# Mutating a nanobody against a DUF6883 protein

A tryptophan on a helix, with a histidine and acidic residues nearby, is the landmark of this site on a DUF6883 domain-containing protein from Methylobacterium brachiatum. The binder is a nanobody of 112 residues. All structures and binding effects here come from calculation, with nothing measured.

Target sequence: MPYGLWPAGFEVDRRKICLYLLNSNHPRGAAKAKFFIGVGFHPDEVWHLQDALCGHAVMANYRGITVAPFGLRYLFEGPFATPRGGMRKLRSVWQRDTENAGAAKFVTAIPL

Starting nanobody: EVQLVESGGGLVQAGGSLRLSCVASGITLRGRSLAWYRQPPGNERDWVATIYETRARYADSVKGRFTVSRDNAKNTLYLQMNSLEPEDTATYYCWDFRGQIWGQGTLVTVSS

Backbone model:
């Protein structure tokens, strides 16, 4: 990791959880909702998935940075603990915007 | 270095009670999603309970008998176990979803 490129932290917008990742009716996210609900995350308790996703964005899982039009995208792949007891392999993507150079914000997650 | 240290396990007769503690160092537990898991001898780890702030969820097998709680001033997570059954025999672990780290565990043995 080049010096100064690691973000100040990792944040997940609650709307990404409740409107997308745990929303079985989302037009493009229903398969992801089936996965996350199936491994024990509950739509009424968004904070558990927020914390689990933030915990996935660690150096041990780091795979690279790409330059995006409005900042940097960070790629992570590795183990992800679920409430039903299983460790699952996940890819997560985060973006640190140039205009808000502090925390990286969650973009998406892909079960692997 | 981040550490989670469980304690309070031991040998107890069926119907008895124990309180487990998990003390964290290197992180502040306030505002985090935390959980208890257990691993029965020769089996996989099973989810027991999850807590965020004061909101808790429990596995069906422990509902009404176990209570998870936290003391942010002591940076400690608790599991109060009442009406213990031989099937509760396991090594108990605390889990920080954000830190994705296990403690060493504390053994609970429930004799008939």
């Amino acid at each position: 990791m080049p010096y100064g490129l690691w973000p100040a932290g990792f944040e997940v917008d609650r709307r990404k959880i409740c409107l997308y990742l745990l929303n079985s009716n989302h037009p493009r996210g229903a398969a992801k909702a089936k996965f996350f609900i199936g491994v024990g995350f509950h739509p009424d308790e968004v904070w558990h998935l927020q914390d689990a996703l933030c915990g996935h964005a660690v150096m041990a899982n780091y795979r690279g940075i790409t330059v995006a039009p409005f900042g940097l995208r960070y790629l992570f792949e590795g183990p992800f603990a679920t409430p039903r007891g299983g460790m699952r392999k996940l890819r997560s993507v985060w973006q640190r915007d140039t205009e808000n150079a502090g925390a990286a914000k969650f973009v998406t997650a892909i079960p692997l | 270095e981040v550490q989670l240290v469980e304690s309070g396990g031991g040998l107890v007769q069926a119907g008895g009670s124990l309180r487990l503690s998990c003390v964290a160092s290197g992180i502040t537990l306030r505002g985090r999603s935390l959980a208890w898991y257990r691993q029965p001898p020769g089996n996989e780890r099973d989810w027991v309970a999850t807590i965020y702030e004061t909101r808790a969820r429990y596995a069906d097998s422990v509902k009404g008998r176990f209570t998870v709680s936290r003391d942010n001033a002591k940076n400690t997570l608790y599991l109060q176990m009442n009406s213990l059954e031989p099937e509760d025999t396991a090594t108990y672990y605390c889990w920080d979803f954000r830190g994705q780290i296990w403690g060493q565990g504390t053994l609970v043995t429930v004799s008939s």

Numbering is sequential along each chain, with no antibody scheme applied. Each round mutates the template, meaning the best nanobody so far, and is judged against it.

At the start, the nanobody's Ser33, Phe97 and Arg98 surround target Asp51. Its Tyr52 and Arg55 lie against target Trp47, and its Arg57 pairs with target Glu45.

## Round 1: Arg55 to Ile, Phe97 to Leu

What do aliphatic side chains do at 55 in CDR2 and 97 in CDR3? They are predicted to be damaging. Arg55 rests on target Trp47, and Phe97 on target Asp51 and Ala52. The variant cannot be placed reliably, so neither mutation can be singled out, and the template stays.

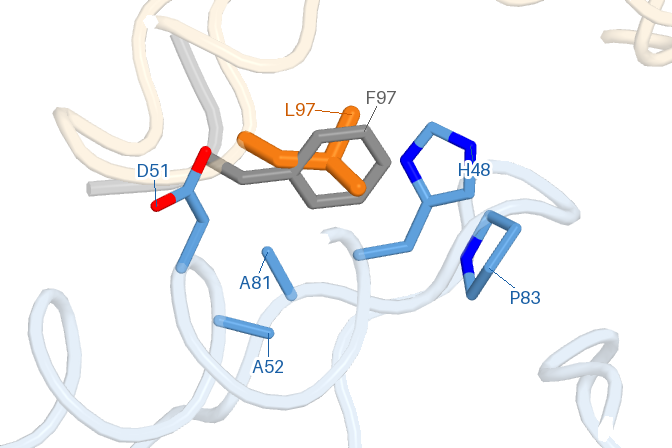
Phe97 to Leu near target His48, Asp51 and Ala52, with the old side chain gray, the new one orange and target residues blue. Only one of the repeated predictions is pictured each time, with dashes for its possible hydrogen bonds; the text counts only contacts that most of the models share.

## Round 2: Tyr52 to His, Arg55 to Tyr

How do histidine and tyrosine fare in CDR2? They are predicted to be tolerated, with little change. Both lie against target Trp47, as their predecessors do, suggesting that this contact accepts several flat groups. The nanobody's Tyr37 and Phe97 gain contact with target Pro83, but without a clear benefit the template is unchanged.

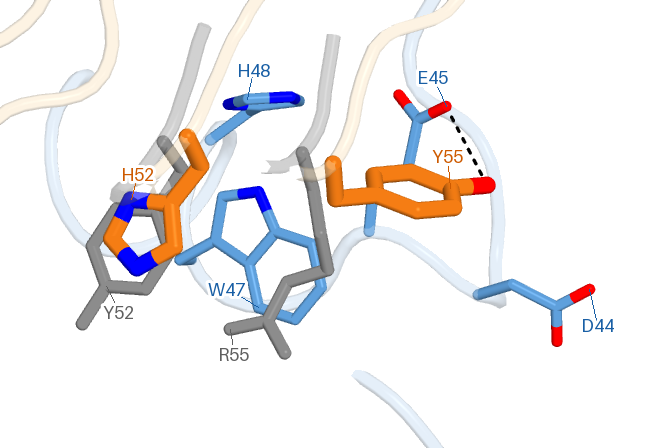
Tyr52 to His and Arg55 to Tyr beside target Glu45 and Trp47.

## Round 3: Arg32 to Glu, Ser33 to Tyr

What follows from a charge reversal and a larger side chain in CDR1? The pair is expected to reduce affinity and is dropped. Arg32 only grazes target Asp51, whereas Ser33 hydrogen-bonds to target His48, Asp51 and the Trp47 backbone. No dependable pose emerges, though tyrosine may crowd the serine's space and glutamate may repel the aspartate.

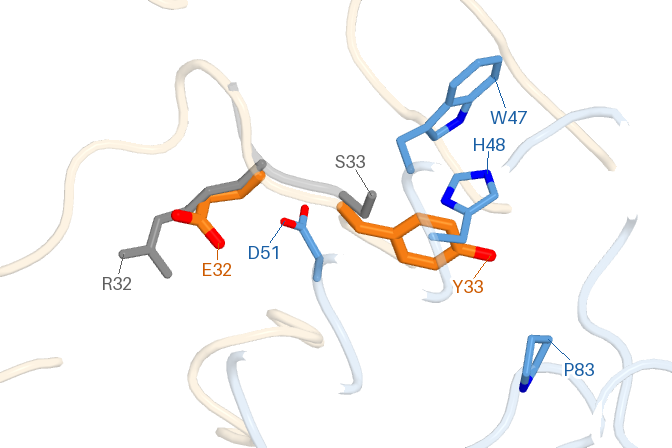
Arg32 to Glu and Ser33 to Tyr, overlaid on the template's pose near target His48 and Asp51.

## Round 4: Gly31 to Arg, Phe97 to Lys

What does added positive charge in CDR1 and CDR3 do? The calculation disfavors it, and the template stands. Gly31 skims target Asp51, while Phe97 covers Asp51 and Ala52. The variant's position is uncertain, but a nearby acid may not compensate for exchanging a packed ring for a charge.

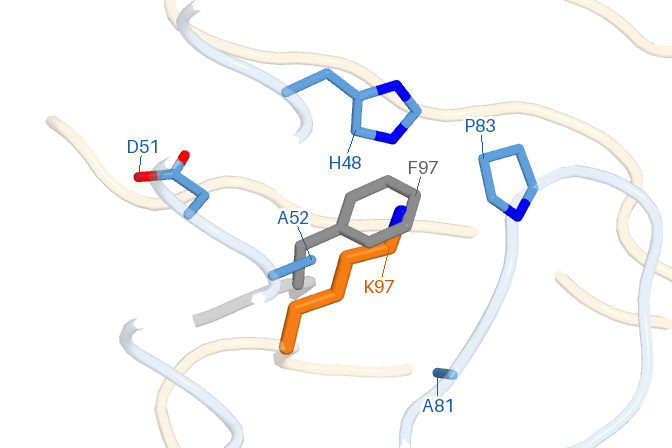
Phe97 to Lys near target Asp51, Ala52 and Ala81.

## Round 5: Tyr52 to Asp, Arg57 to His

How does CDR2 respond to aspartate and histidine? By the model, this variant is less likely to bind, so it is set aside. Tyr52 contacts target Trp47, and Arg57 bonds to target His42 and Glu45. The variant has no trustworthy pose; a more negative loop may suit this acidic stretch poorly.

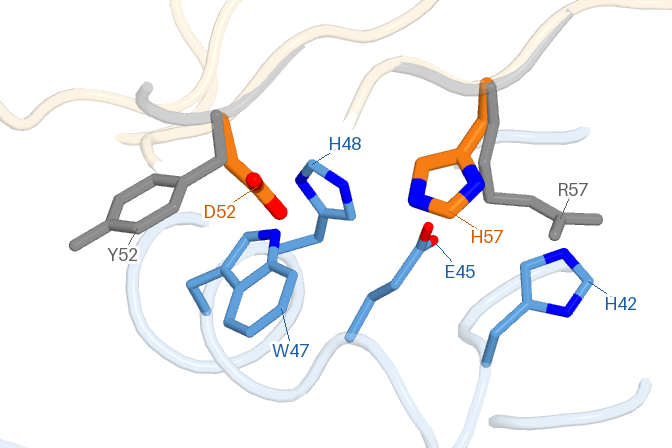
Tyr52 to Asp and Arg57 to His, overlaid on the template's pose near target His42, Glu45 and Trp47.

## Round 6: Tyr52 to Gly, Gln100 to Asn

What comes of removing a CDR2 ring and shortening a CDR3 amide? The result is far superior by the score and becomes the template. Gly52 only brushes target Glu45 and Trp47, giving up the tyrosine's packing. Where Gln100 simply rests on target Gly55, Asn100 also hydrogen-bonds to its backbone and reaches target Val58.

The nanobody's Thr50 gains packing and a hydrogen bond at target Pro83, and its own Trp47 meets target Gly85, while its Tyr37 loses a bond to target Thr82. Its Arg55 now pairs with target Asp44 and Glu45. Removing the ring may let CDR2 settle differently, although the two mutations' shares are unknown.

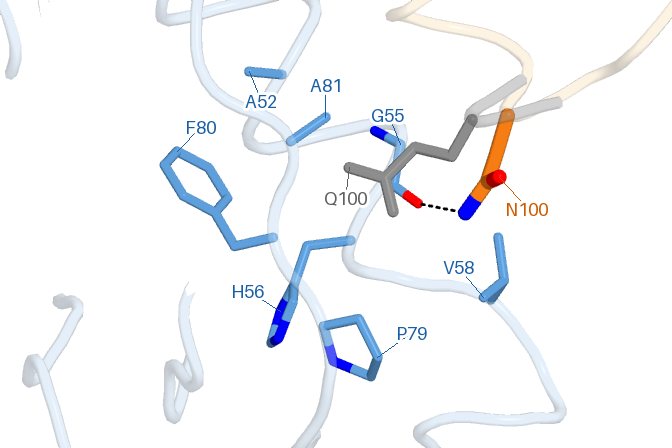
Gln100 to Asn beside target Gly55 and Val58.

## Round 7: Glu53 to Arg, Phe97 to Thr

What happens with arginine in CDR2 and threonine in CDR3? They are predicted to be severely damaging and are discarded. Glu53 hydrogen-bonds to target Trp47, but Arg53 finds no lasting partner. Phe97 spans target His48, Asp51, Ala52, Ala81 and Thr82, whereas Thr97 makes only glancing contact. The pose changes, perhaps because threonine cannot fill the ring's space.

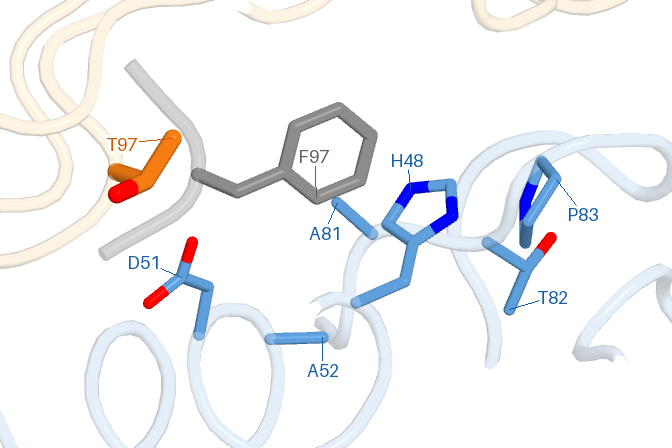
Phe97 to Thr among target His48, Asp51, Ala52, Ala81 and Thr82.

## Round 8: Gly52 to His, Arg55 to Tyr

How do the residues from round 2 behave in this template? They are strongly disfavored by the calculation and are not kept. No reliable pose is found. Arg55 now has salt bridges with target Asp44 and Glu45 to lose, and histidine adds bulk where Gly52 skims the target. The same residues can evidently carry different costs in different surroundings.

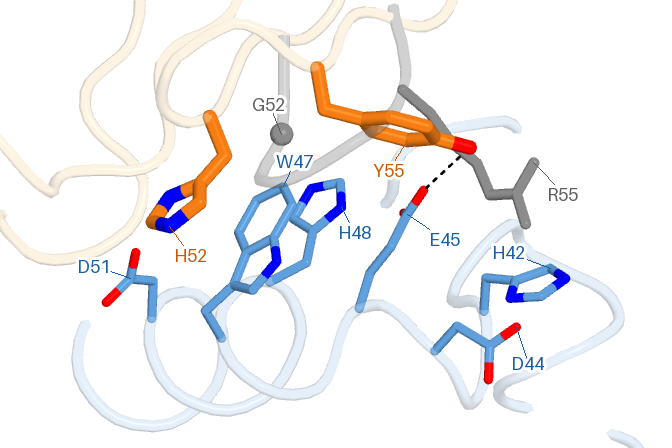
Gly52 to His and Arg55 to Tyr near target Asp44, Glu45 and Trp47.

## Round 9: Gly31 to Tyr, Arg57 to Phe

What does an aromatic ring in each of CDR1 and CDR2 do? The pair is expected to enhance affinity and is carried forward. Tyr31, like glycine, only grazes target Trp47 and Asp51. Phe57 gives up arginine's bonds to target Gly40 and Glu45, keeps contact with Pro83 and adds Arg84. Elsewhere, the nanobody's Glu53 gains packing on target Glu45, and its Arg55 loses the bridge to Asp44. A neutral ring may suit the proline and arginine better, though neither mutation is tested alone.

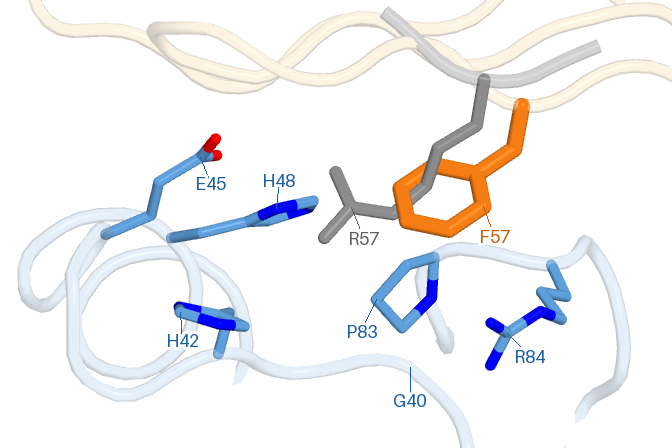
Arg57 to Phe near target Glu45, Pro83 and Arg84.

## Round 10: Ser33 to Gly, Glu53 to Phe

What if CDR1 loses a hydroxyl and CDR2 gains a ring? The variant is much less likely to bind, by the model, and the template remains. Ser33 hydrogen-bonds to target Asp51, and Glu53 to target Trp47. Neither replacement can make those side-chain bonds, a possible reason why no convincing pose appears.

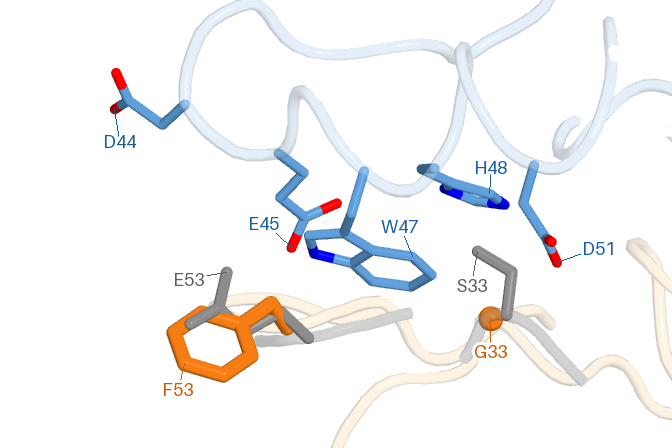
Ser33 to Gly and Glu53 to Phe near target Trp47, His48 and Asp51.

## Round 11: Phe97 to Gln, Asn100 to Ser

How does CDR3 fare with glutamine and serine? It is far inferior by the score, so neither is kept. Gln97 touches target Ala52 and bonds to the Ala81 backbone, but lacks the ring's broad packing. Ser100 loses asparagine's bond to target Gly55, and the nanobody's Thr50 stops packing on target Pro83. The new hydrogen bond apparently cannot repay these losses.

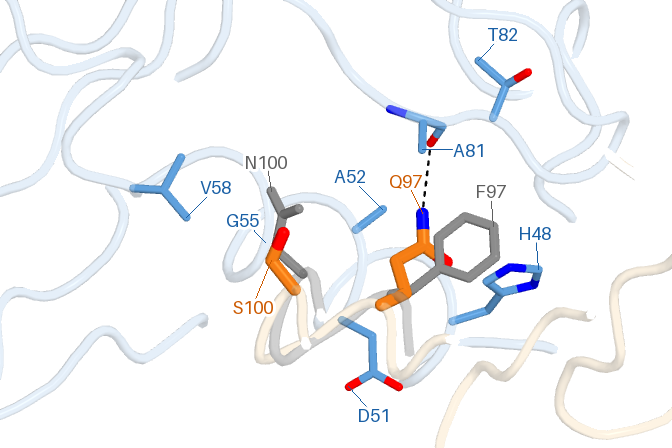
Phe97 to Gln and Asn100 to Ser near target Ala52, Gly55 and Ala81.

## Round 12: Ser33 to Leu, Arg98 to Tyr

What do leucine in CDR1 and tyrosine in CDR3 bring? They are expected to reduce affinity sharply and are dropped. Leu33 touches target His48 but loses serine's bonds to Asp51. Tyr98 keeps arginine's packing on target Asp51 and Cys54, without its salt bridge or backbone bond to Gly55. CDR2 loses contacts too. The aspartate seems to need polar partners.

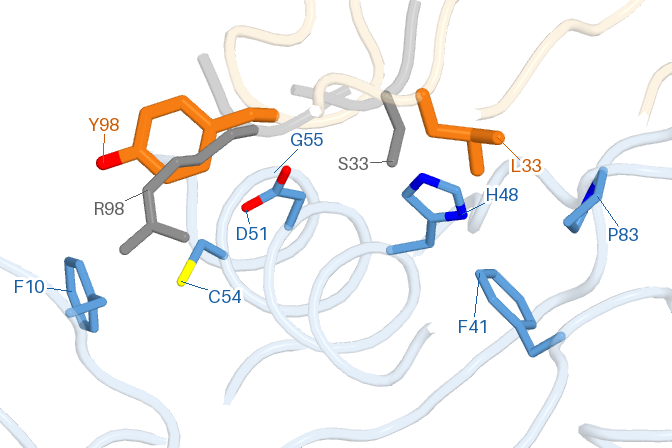
Ser33 to Leu and Arg98 to Tyr near target His48, Asp51 and Cys54.

## Round 13: Arg32 to Val, Arg98 to Tyr

What happens when an arginine leaves both CDR1 and CDR3? The calculation strongly disfavors the change, and the template stays. The variant cannot be positioned with confidence. Arg32 only skims the target while Arg98 pairs with target Asp51, making position 98 the likelier cause, though this is an inference.

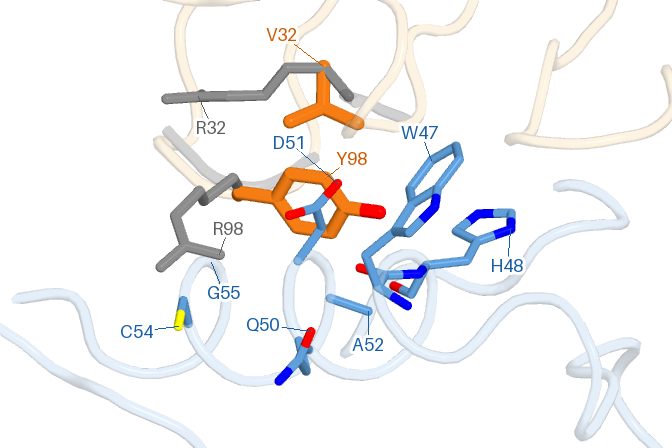
Arg32 to Val and Arg98 to Tyr, overlaid on the template's pose near target Trp47, Asp51 and Cys54.

## Round 14: Tyr31 to Trp, Ser33 to Thr

How do two conservative mutations in CDR1 fare? They are predicted to be highly damaging and are discarded. Trp31 remains as peripheral as tyrosine. Thr33 keeps the backbone bond to target Asp51 but loses serine's side-chain bond and packing. The nanobody's Glu53 trades contact with target Glu45 for a bond to His48, and its Phe97 leaves His48. Even an extra methyl may be too much here.

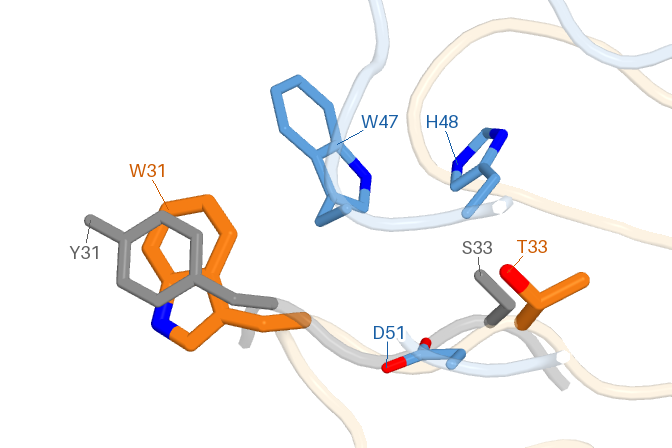
Tyr31 to Trp and Ser33 to Thr beside target Trp47, His48 and Asp51.

## Round 15: Ser33 to Pro, Arg98 to Tyr

What does proline in CDR1 do alongside tyrosine in CDR3? The model makes this variant far less likely to bind, and it is set aside. Its pose is unresolved. Proline has neither a hydroxyl nor a backbone NH, and tyrosine has no positive charge, so target Asp51 would probably lose its bonds to both positions.

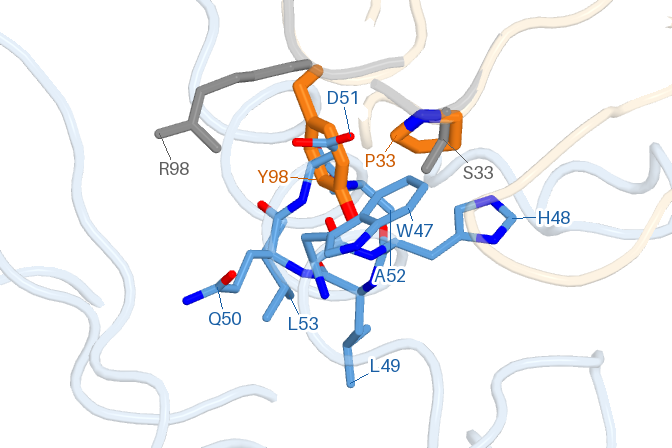
Ser33 to Pro and Arg98 to Tyr, overlaid on the template's pose near target His48 and Asp51.

## Round 16: Glu53 to Gly, Gly99 to Ser

What follows from glycine in CDR2 and serine in CDR3? The pair is predicted to be advantageous and becomes the template. Gly53 loses glutamate's contacts with target Trp47 but keeps the backbone bond to Glu45. The nanobody's Gly52 gains a backbone bond to target Trp47, its Arg55 regains Asp44, and its Phe57 reaches Gly40.

Position 99 has no lasting target contact before or after. Removing an acid near target acids may therefore explain the gain, with glycine letting the loop settle where arginine and phenylalanine might not. An indirect effect of Ser99 remains possible.

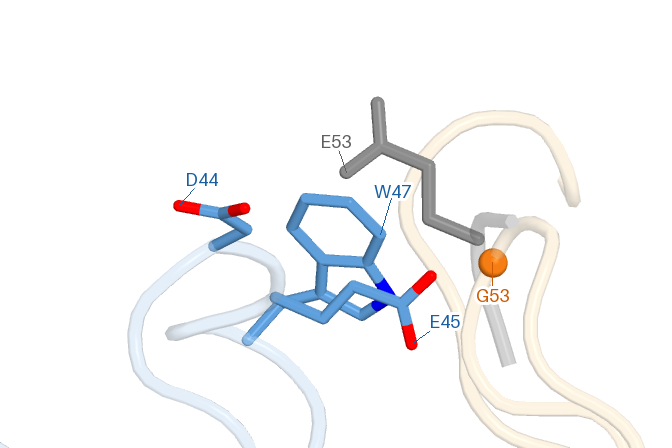
Glu53 to Gly beside target Asp44, Glu45 and Trp47.

## Round 17: Thr50 to Tyr, Phe97 to Leu

What if CDR2 gains a ring while CDR3 loses one? The variant is far inferior by the score and is not kept. Thr50 bonds to the backbone of target Pro83, and Phe97 bridges the target's helix and strand. No credible pose is available, but tyrosine may be too large and leucine may cover too little.

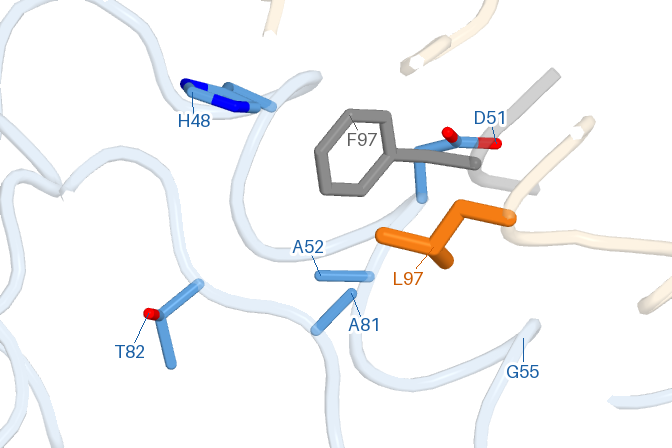
Phe97 to Leu among target His48, Asp51, Ala52, Ala81 and Thr82.

## Round 18: Tyr31 to Trp, Thr50 to Val

How do tryptophan in CDR1 and valine in CDR2 compare with the template? They are expected to reduce affinity greatly and are dropped. Trp31 rests on target Trp47, as Tyr31 now does. Val50 keeps threonine's packing on target Pro83 but cannot make its hydrogen bond, and the backbone bonds from the nanobody's Gly52 and Gly53 disappear. The hydroxyl may anchor the loop, although Trp31, also present in round 14, could share the blame.

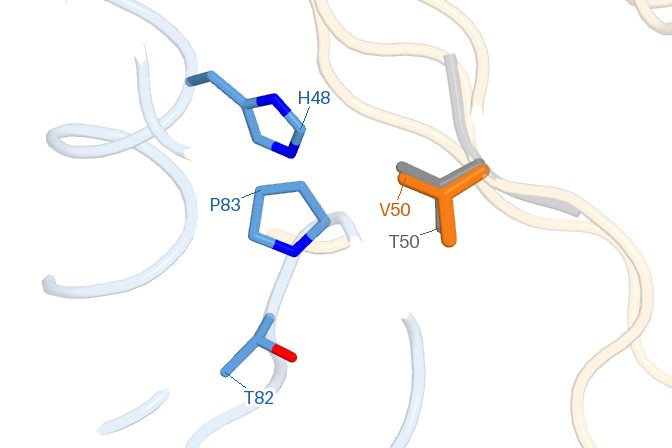
Thr50 to Val near target His48, Thr82 and Pro83.

## The resulting nanobody

The best design comes from round 16 and carries Tyr31, Gly52, Gly53, Phe57, Ser99 and Asn100. It is far superior to the start by the score, and its interface is predicted with confidence.

Final sequence: EVQLVESGGGLVQAGGSLRLSCVASGITLRYRSLAWYRQPPGNERDWVATIGGTRAFYADSVKGRFTVSRDNAKNTLYLQMNSLEPEDTATYYCWDFRSNIWGQGTLVTVSS

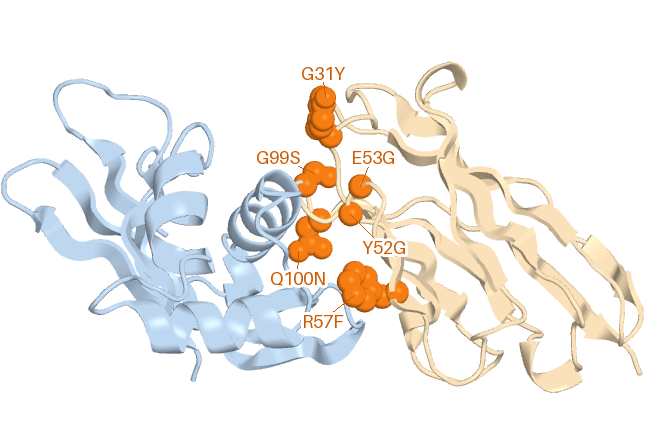
The whole final complex, with the target pale blue, the nanobody pale orange and side chains that differ from the start as orange spheres.

## What this target wants

Because mutations come in pairs, preferences at single positions are inferences. Around target Asp51, the predictions favor a small hydrogen-bonding serine at nanobody position 33 and a positive arginine at 98. They favor phenylalanine at 97, spanning helix and strand beside the nanobody's Trp95, and asparagine at 100 for the backbone of target Gly55.

In CDR2, they favor glycines at 52 and 53, whose backbones bond to target Trp47 and Glu45, and arginine at 55 for target Asp44 and Glu45. Threonine at 50 offers a hydroxyl to target Pro83, while phenylalanine at 57 covers Pro83 and Arg84. In CDR1, tyrosine at 31 rests on target Trp47.

The predictions argue against replacing Ser33, losing the ring at 97 or the charge at 98, removing the hydroxyl at 50, enlarging 31 to tryptophan, or returning bulk to 52 and 53.